# A nanobody against the strands and helices of PqqD

The starting design is a 121-residue nanobody that lays its CDR3 along a strand of coenzyme PQQ synthesis protein D (PqqD) from Bacteroidota. None of these binders has been made or assayed, so structures and outcomes alike are predictions.

Target sequence: MKIREEFKVREMAGEHVIVMPGRGGAADMTRIVSLNPSSMYLWEKLRGREFTAADAALLLTERYEVDADTARKDAGRWIASLAECGIVEE

Starting design: EVQLVESGGRLVRTGGSLRLSCAASGRTSGVYKIGWFRQAPGKEREVVAAIYLRSGKTWHADFVKGRFTISRDNAKNTVYLQMNSLKPEDTAVYYCAAFELRGPLIVQLYWGQGTQVTVSS

Numbering is sequential along each chain and follows no antibody scheme. Binder L105, V107 and L109 form backbone hydrogen bonds with target S34, I32 and T30. Binder Y32, K33 and Y52 converge on target E15, while F37, V47 and W59 cover target M12 through G14. Each mutant is compared with its parent sequence, the best design up to that point.

## The CDR3 strand and target R31

Q108N shortens a glutamine that hydrogen-bonds to the backbone of target T30. Engagement with the target likely remains about steady, and the parent sequence is kept. Asparagine only grazes target T30 and R31, which suggests that the bond contributes little.

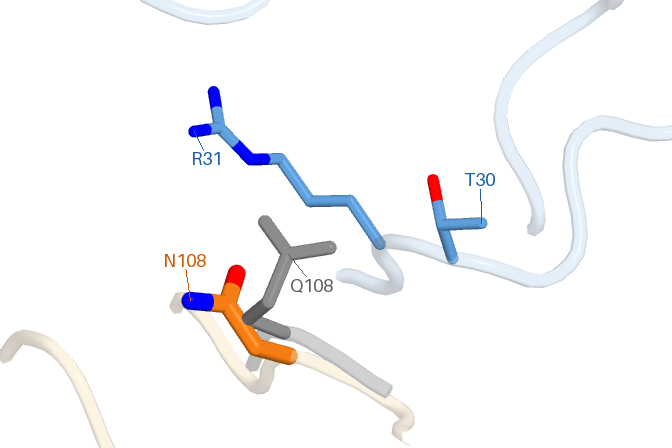
Q108N beside target T30 and R31, with the old side chain gray, the new one orange and target residues blue. In every panel, a dashed line is a polar contact in that particular model; the text goes by what most predictions agree on, which may be fewer bonds.

K33Y+I106Q replaces a lysine salt-bridged to target E15 and an isoleucine resting on target R31 and C85. The model expects binding to fall sharply. No reliable bound arrangement emerges, and the lost charge, the lost hydrophobic surface or both could be responsible.

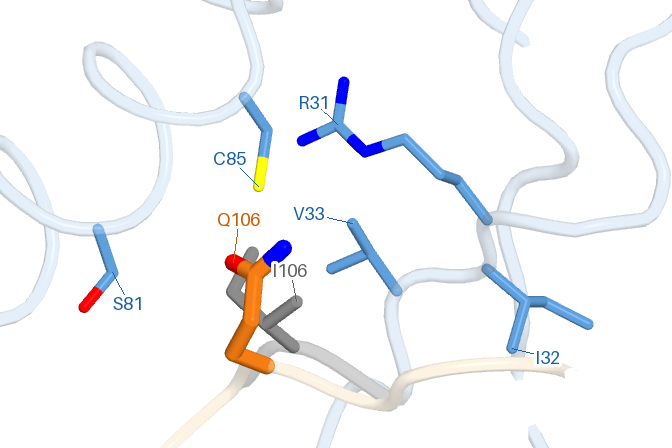
I106Q near target R31, S81 and C85.

V107A trims the valine that meets target I32 through both backbone and side chain. The replacement is predicted to impair binding. The mutant cannot be placed with confidence, but alanine presumably covers less of target I32.

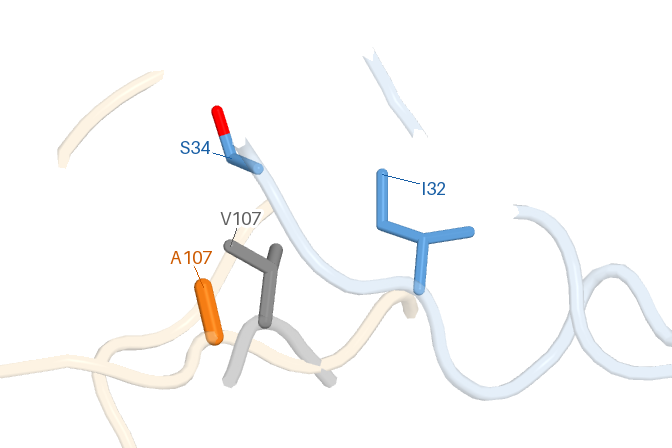
V107A laid onto the parent's pose, beside target I32 and S34.

I106P changes only the isoleucine lying against target R31 and C85. Predicted binding is much weaker, with no dependable pose. Proline restricts the backbone and may distort the stretch that pairs with the target strand.

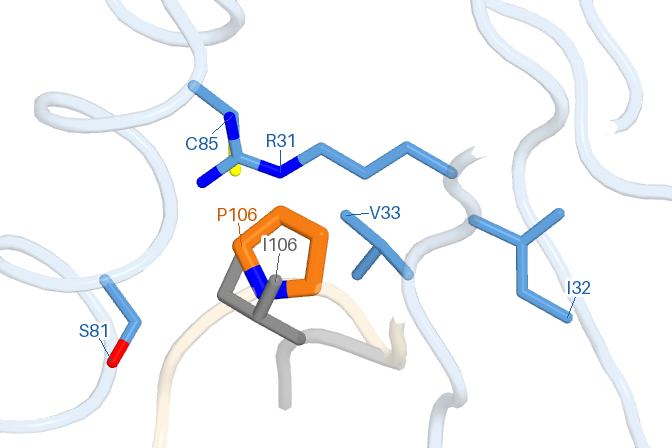
I106P laid onto the parent's pose, near target R31, V33 and C85.

Q108D puts an acid in place of the amide bonded to the backbone of target T30. The modelled hold on the target tightens, and this mutant becomes the parent sequence. Aspartate forms a salt bridge with target R31, the probable source of the gain. Binder L105 now reaches target W78 and binder I106 reaches target E84, although binder R102 sits near the like charge of target R31.

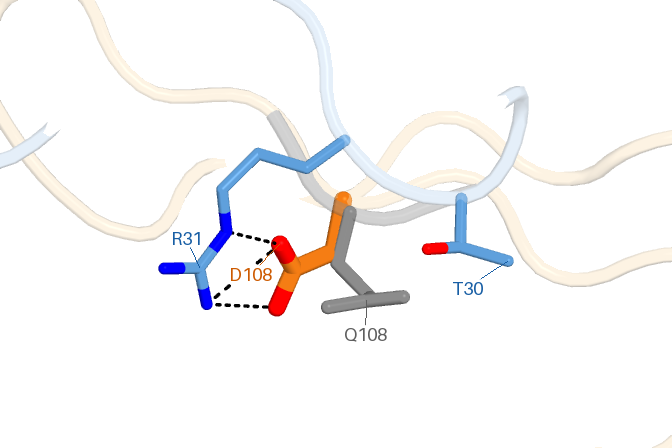
Q108D beside target T30 and R31.

## Around target M12 and E15, and along CDR3

F99W+R102V alters a ring touching target M12 and I32, along with the arginine near target R31. Engagement likely intensifies, and both replacements are carried forward. Tryptophan lies against target A13, valine only brushes target R31, and binder V47 gains contact with target M12. Better packing and relief of charge repulsion are both plausible, and this mutant cannot separate them.

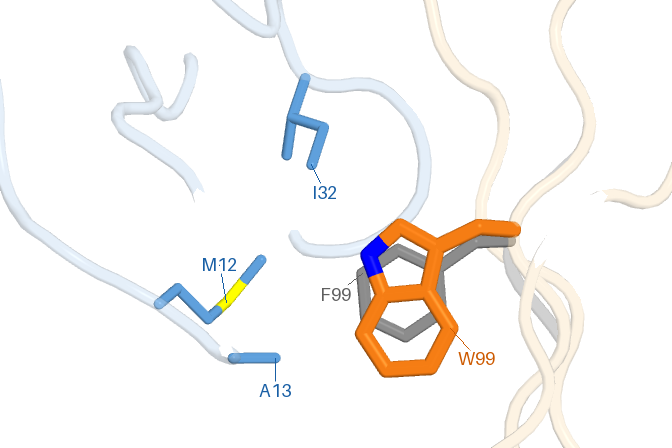
F99W among target M12, A13 and I32.

V107A, now in the new parent sequence, again shortens the valine on target I32. The model expects binding to fall. The backbone hydrogen bond survives, but the side-chain contact goes, as does the packing of binder Y32 against target E15. Strand pairing apparently needs nonpolar support here.

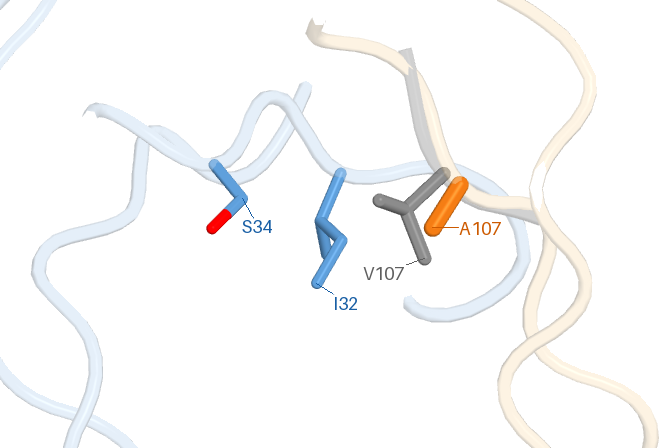
V107A beside target I32 and S34.

R54S+L105N changes a CDR2 arginine with no lasting target contact and the leucine lodged against target W78 and S81. The pair is predicted to impair binding. Serine also stays clear of the target, while asparagine keeps the strand pairing and adds hydrogen bonds to target S34 and S39. These seem a poor exchange for the leucine's packing, and binder I106 also loses target E84.

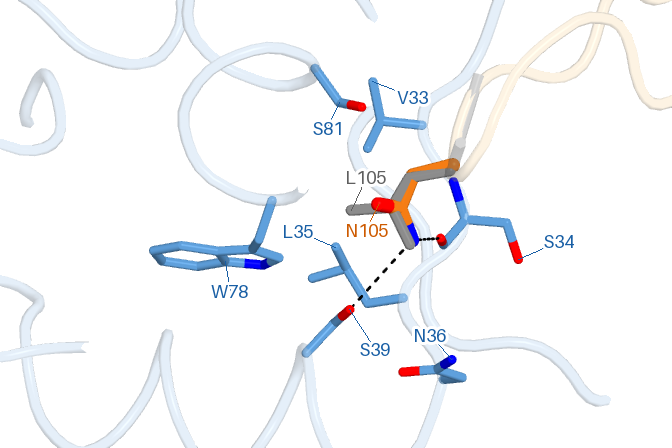
L105N among target S34, S39, W78 and S81.

Y32N removes a CDR1 tyrosine that both lies against target E15 and hydrogen-bonds to it. Computed binding is weaker. Asparagine makes no stable contact, probably because it is too short, and binder K33 and W99 both lose touch with target A13. The ring may therefore help seat its neighbours.

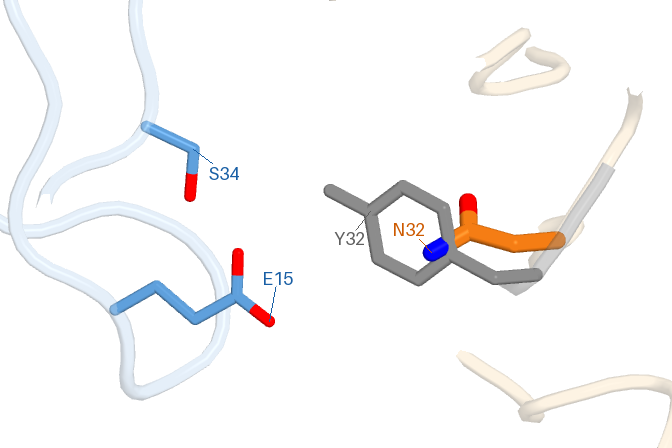
Y32N near target E15 and S34.

D108N neutralizes the aspartate paired with target R31. The binder's predicted hold loosens. Asparagine merely skims target T30 and R31, and the contacts of binder L105 and I106 with target W78 and E84 lapse. Because the two side chains are nearly the same size, the comparison points to charge.

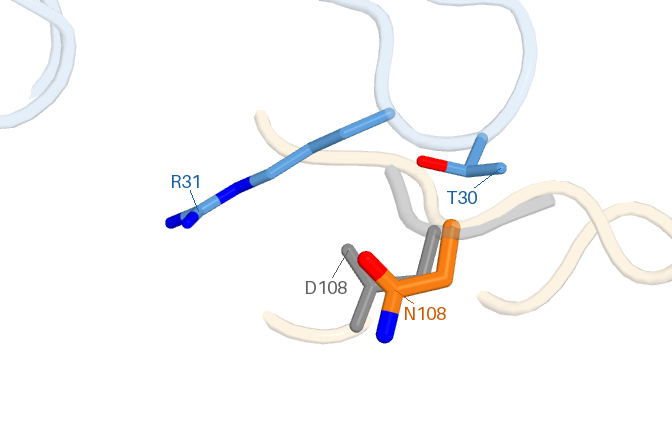
D108N beside target T30 and R31.

## The CDR3 tip and strand beside the target helix

L101R+P104G replaces a leucine with no persistent target contact and a proline resting on target R77. Engagement likely intensifies, and the mutant becomes the parent sequence. Arginine finds no steady partner and glycine scarcely meets the helix, but binder L105 gains a backbone hydrogen bond to target S81. Glycine may let the loop settle, though neither replacement can be credited alone.

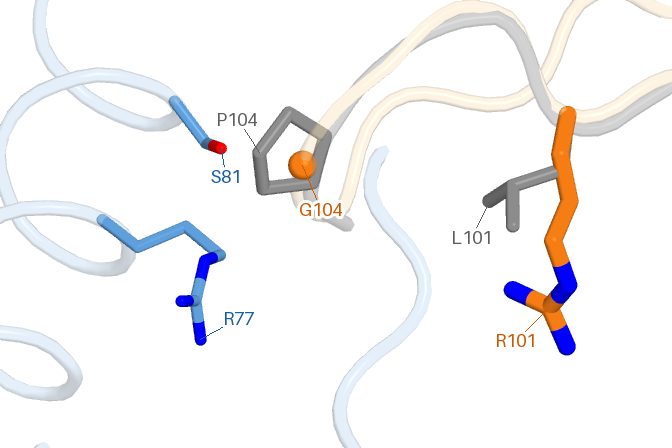
L101R+P104G with target R77 and S81.

I106P+L109F changes the isoleucine now touching target R31, S81, E84 and C85, and the leucine covering target M29, T30 and I32. The model expects binding to fall steeply and gives no trustworthy pose. Proline alone has a similar effect in the starting design, so little can be inferred about phenylalanine.

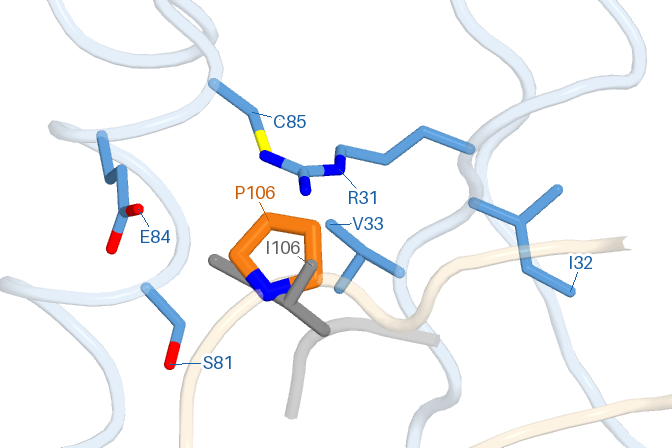
I106P laid onto the parent's pose, near target R31, S81, E84 and C85.

I106L+D108A reshapes that same isoleucine and removes the acid paired with target R31. Together they are predicted to impair binding. Leucine retains only target C85, alanine forms no salt bridge, and binder L105 gains target L82 while losing target W78 and its bond to target S81. The missing charge could explain the result, with altered branching perhaps adding to it.

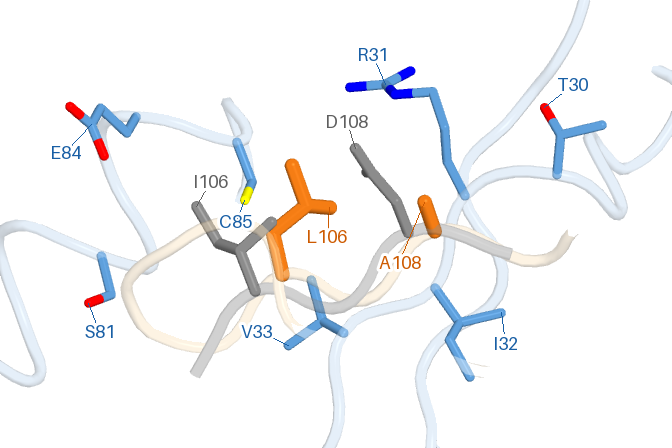
I106L+D108A near target T30, R31 and C85.

W99E+V107Y replaces the tryptophan on target M12 and A13 and the valine on target I32. Predicted binding is far weaker, and the mutant's placement is uncertain. Glutamate would bring charge to a nonpolar patch, and tyrosine may be too bulky beside the paired strand.

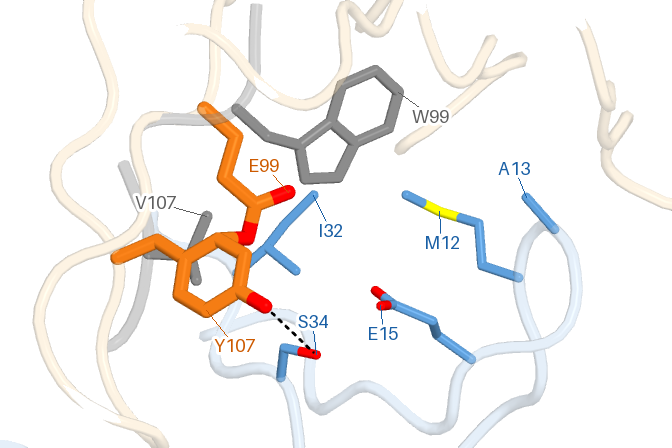
W99E+V107Y with target M12, A13 and I32.

L105K+I106L alters the leucine against target V33, W78 and S81 and the isoleucine between target R31 and the helix. The modelled hold loosens greatly. Lysine keeps target V33 and bonds to target S39 but leaves target W78 and S81, while the new leucine touches only target R31 and C85. Both side chains thus give up helix contact, a likely cause of the decline.

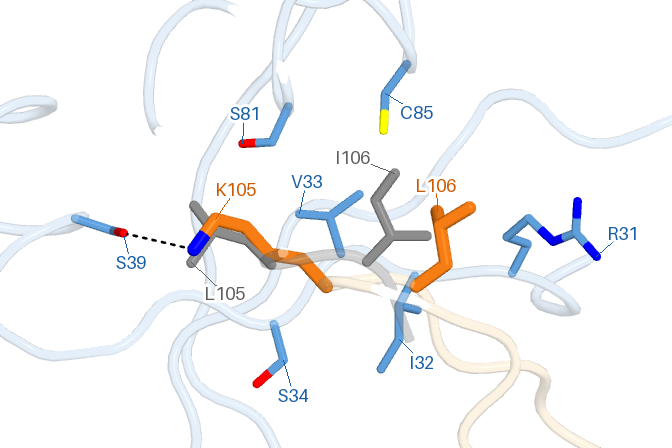
L105K+I106L among target R31, V33, S39, S81 and C85.

L105N+V107A changes the same leucine and the valine lying on target I32. Engagement likely fades markedly. Both positions keep their backbone bonds to the target strand but lose their packing, and binder Y32 parts from target E15. Backbone pairing by itself appears insufficient.

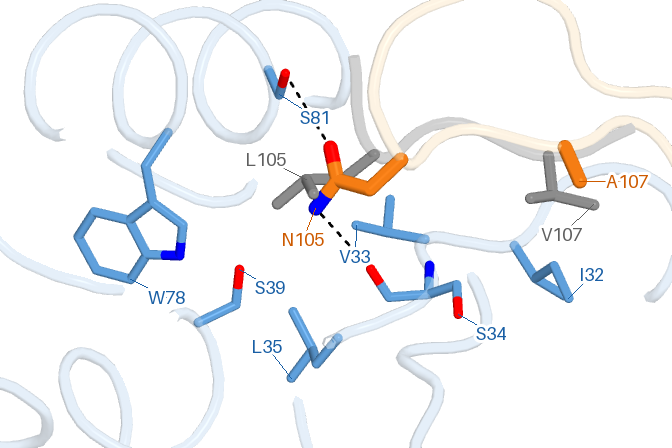
L105N+V107A with target I32, S34, W78 and S81.

L105N+I106T puts small polar residues at the neighbouring positions that span target W78, S81, E84 and C85. The model expects a large fall in binding. Asparagine hydrogen-bonds to target S34 and S81, while threonine hardly reaches target I32 and C85. The probable cost is the loss of nonpolar cover between strand and helix.

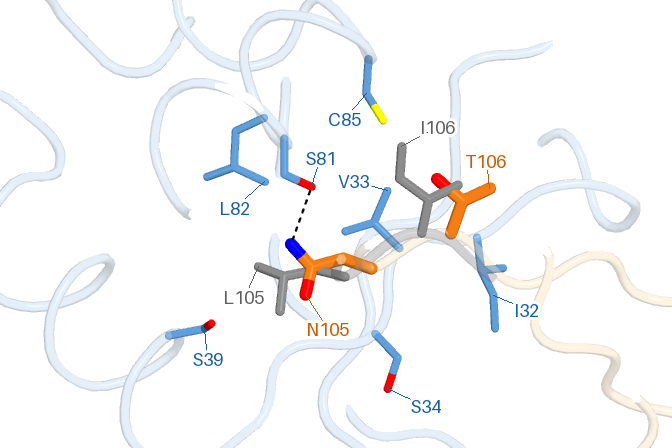
L105N+I106T near target I32, S34, S81 and C85.

L105N+L109I changes the leucines at either end of the paired strand, one on target V33, W78 and S81, the other on target M29, T30 and I32. The combination is predicted to impair binding. Asparagine bonds to target S34, S39 and S81 but loses target V33 and W78, and the isoleucine side chain meets only target I32. Added hydrogen bonds again seem unable to repay lost packing.

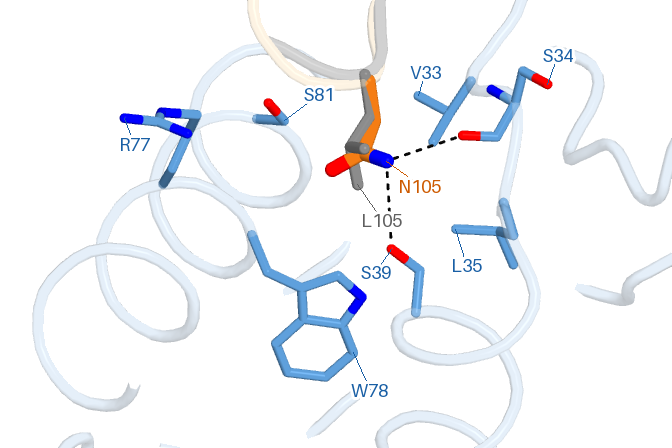
L105N among target S34, S39, W78 and S81.

Y52H+G104L replaces the CDR2 tyrosine bonded to target E15 and the glycine lightly touching target R77 and S81. Computed binding is much weaker. Histidine makes no steady contact, while leucine lies against target S38 and L60, with backbone hydrogen bonds to target N36 and D74. Binder L105 loses its bond to target S81, and binder I106 also leaves that residue. A displaced loop tip, the missing tyrosine bond or both may be responsible.

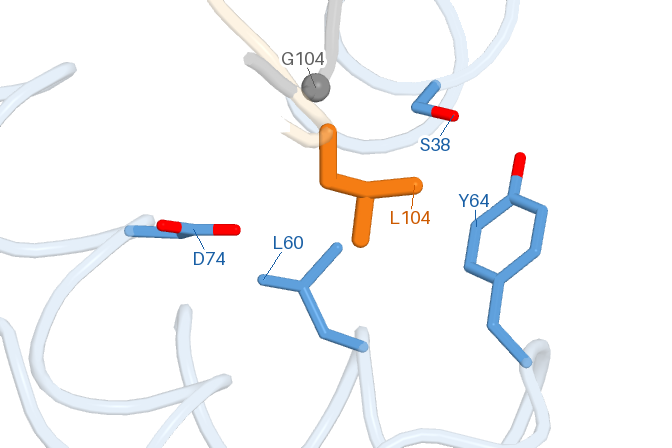
G104L with the parent laid onto the new pose, near target S38, L60, Y64 and D74.

## The whole interface

The best design in the series carries F99W+L101R+R102V+P104G+Q108D. It is predicted to bind far better than the starting design, and its interface is modelled with confidence.

Final design: EVQLVESGGRLVRTGGSLRLSCAASGRTSGVYKIGWFRQAPGKEREVVAAIYLRSGKTWHADFVKGRFTISRDNAKNTVYLQMNSLKPEDTAVYYCAAWERVGGLIVDLYWGQGTQVTVSS

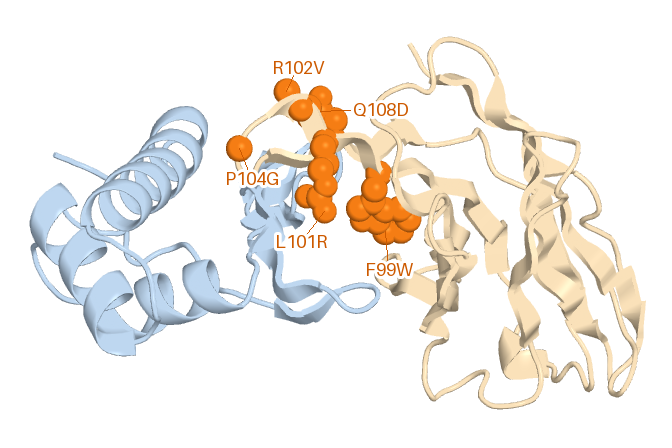
The final complex, with the target pale blue, the binder pale orange and side chains that differ from the start as orange spheres.

The predictions favor a CDR3 that pairs with the target backbone from T30 to S34 and supports that pairing with aliphatic side chains. Binder L105 and I106 fit between strand and helix, while V107 and L109 cover target I32. Position 108 does best with an aspartate facing target R31. Binder W99 with V102, and R101 with G104, are favored as pairs whose individual contributions remain unresolved.

Outside CDR3, the favored arrangement surrounds target E15 with binder Y32, K33 and Y52, which supply long hydrogen-bond donors and a positive charge. Binder F37, V47 and W59 offer nonpolar surface to target M12 through G14, and binder W111 does the same for target M29.

The predictions argue against proline at binder position 106, polar or charged residues at 105, alanine at 107, a neutral residue at 108 and a short side chain at 32. Polar residues at 106, an acid at 99 and bulk at 104 or 107 are also suspect, though they appear only alongside other replacements. Beside the target helix, close nonpolar packing is favored over extra side-chain hydrogen bonds.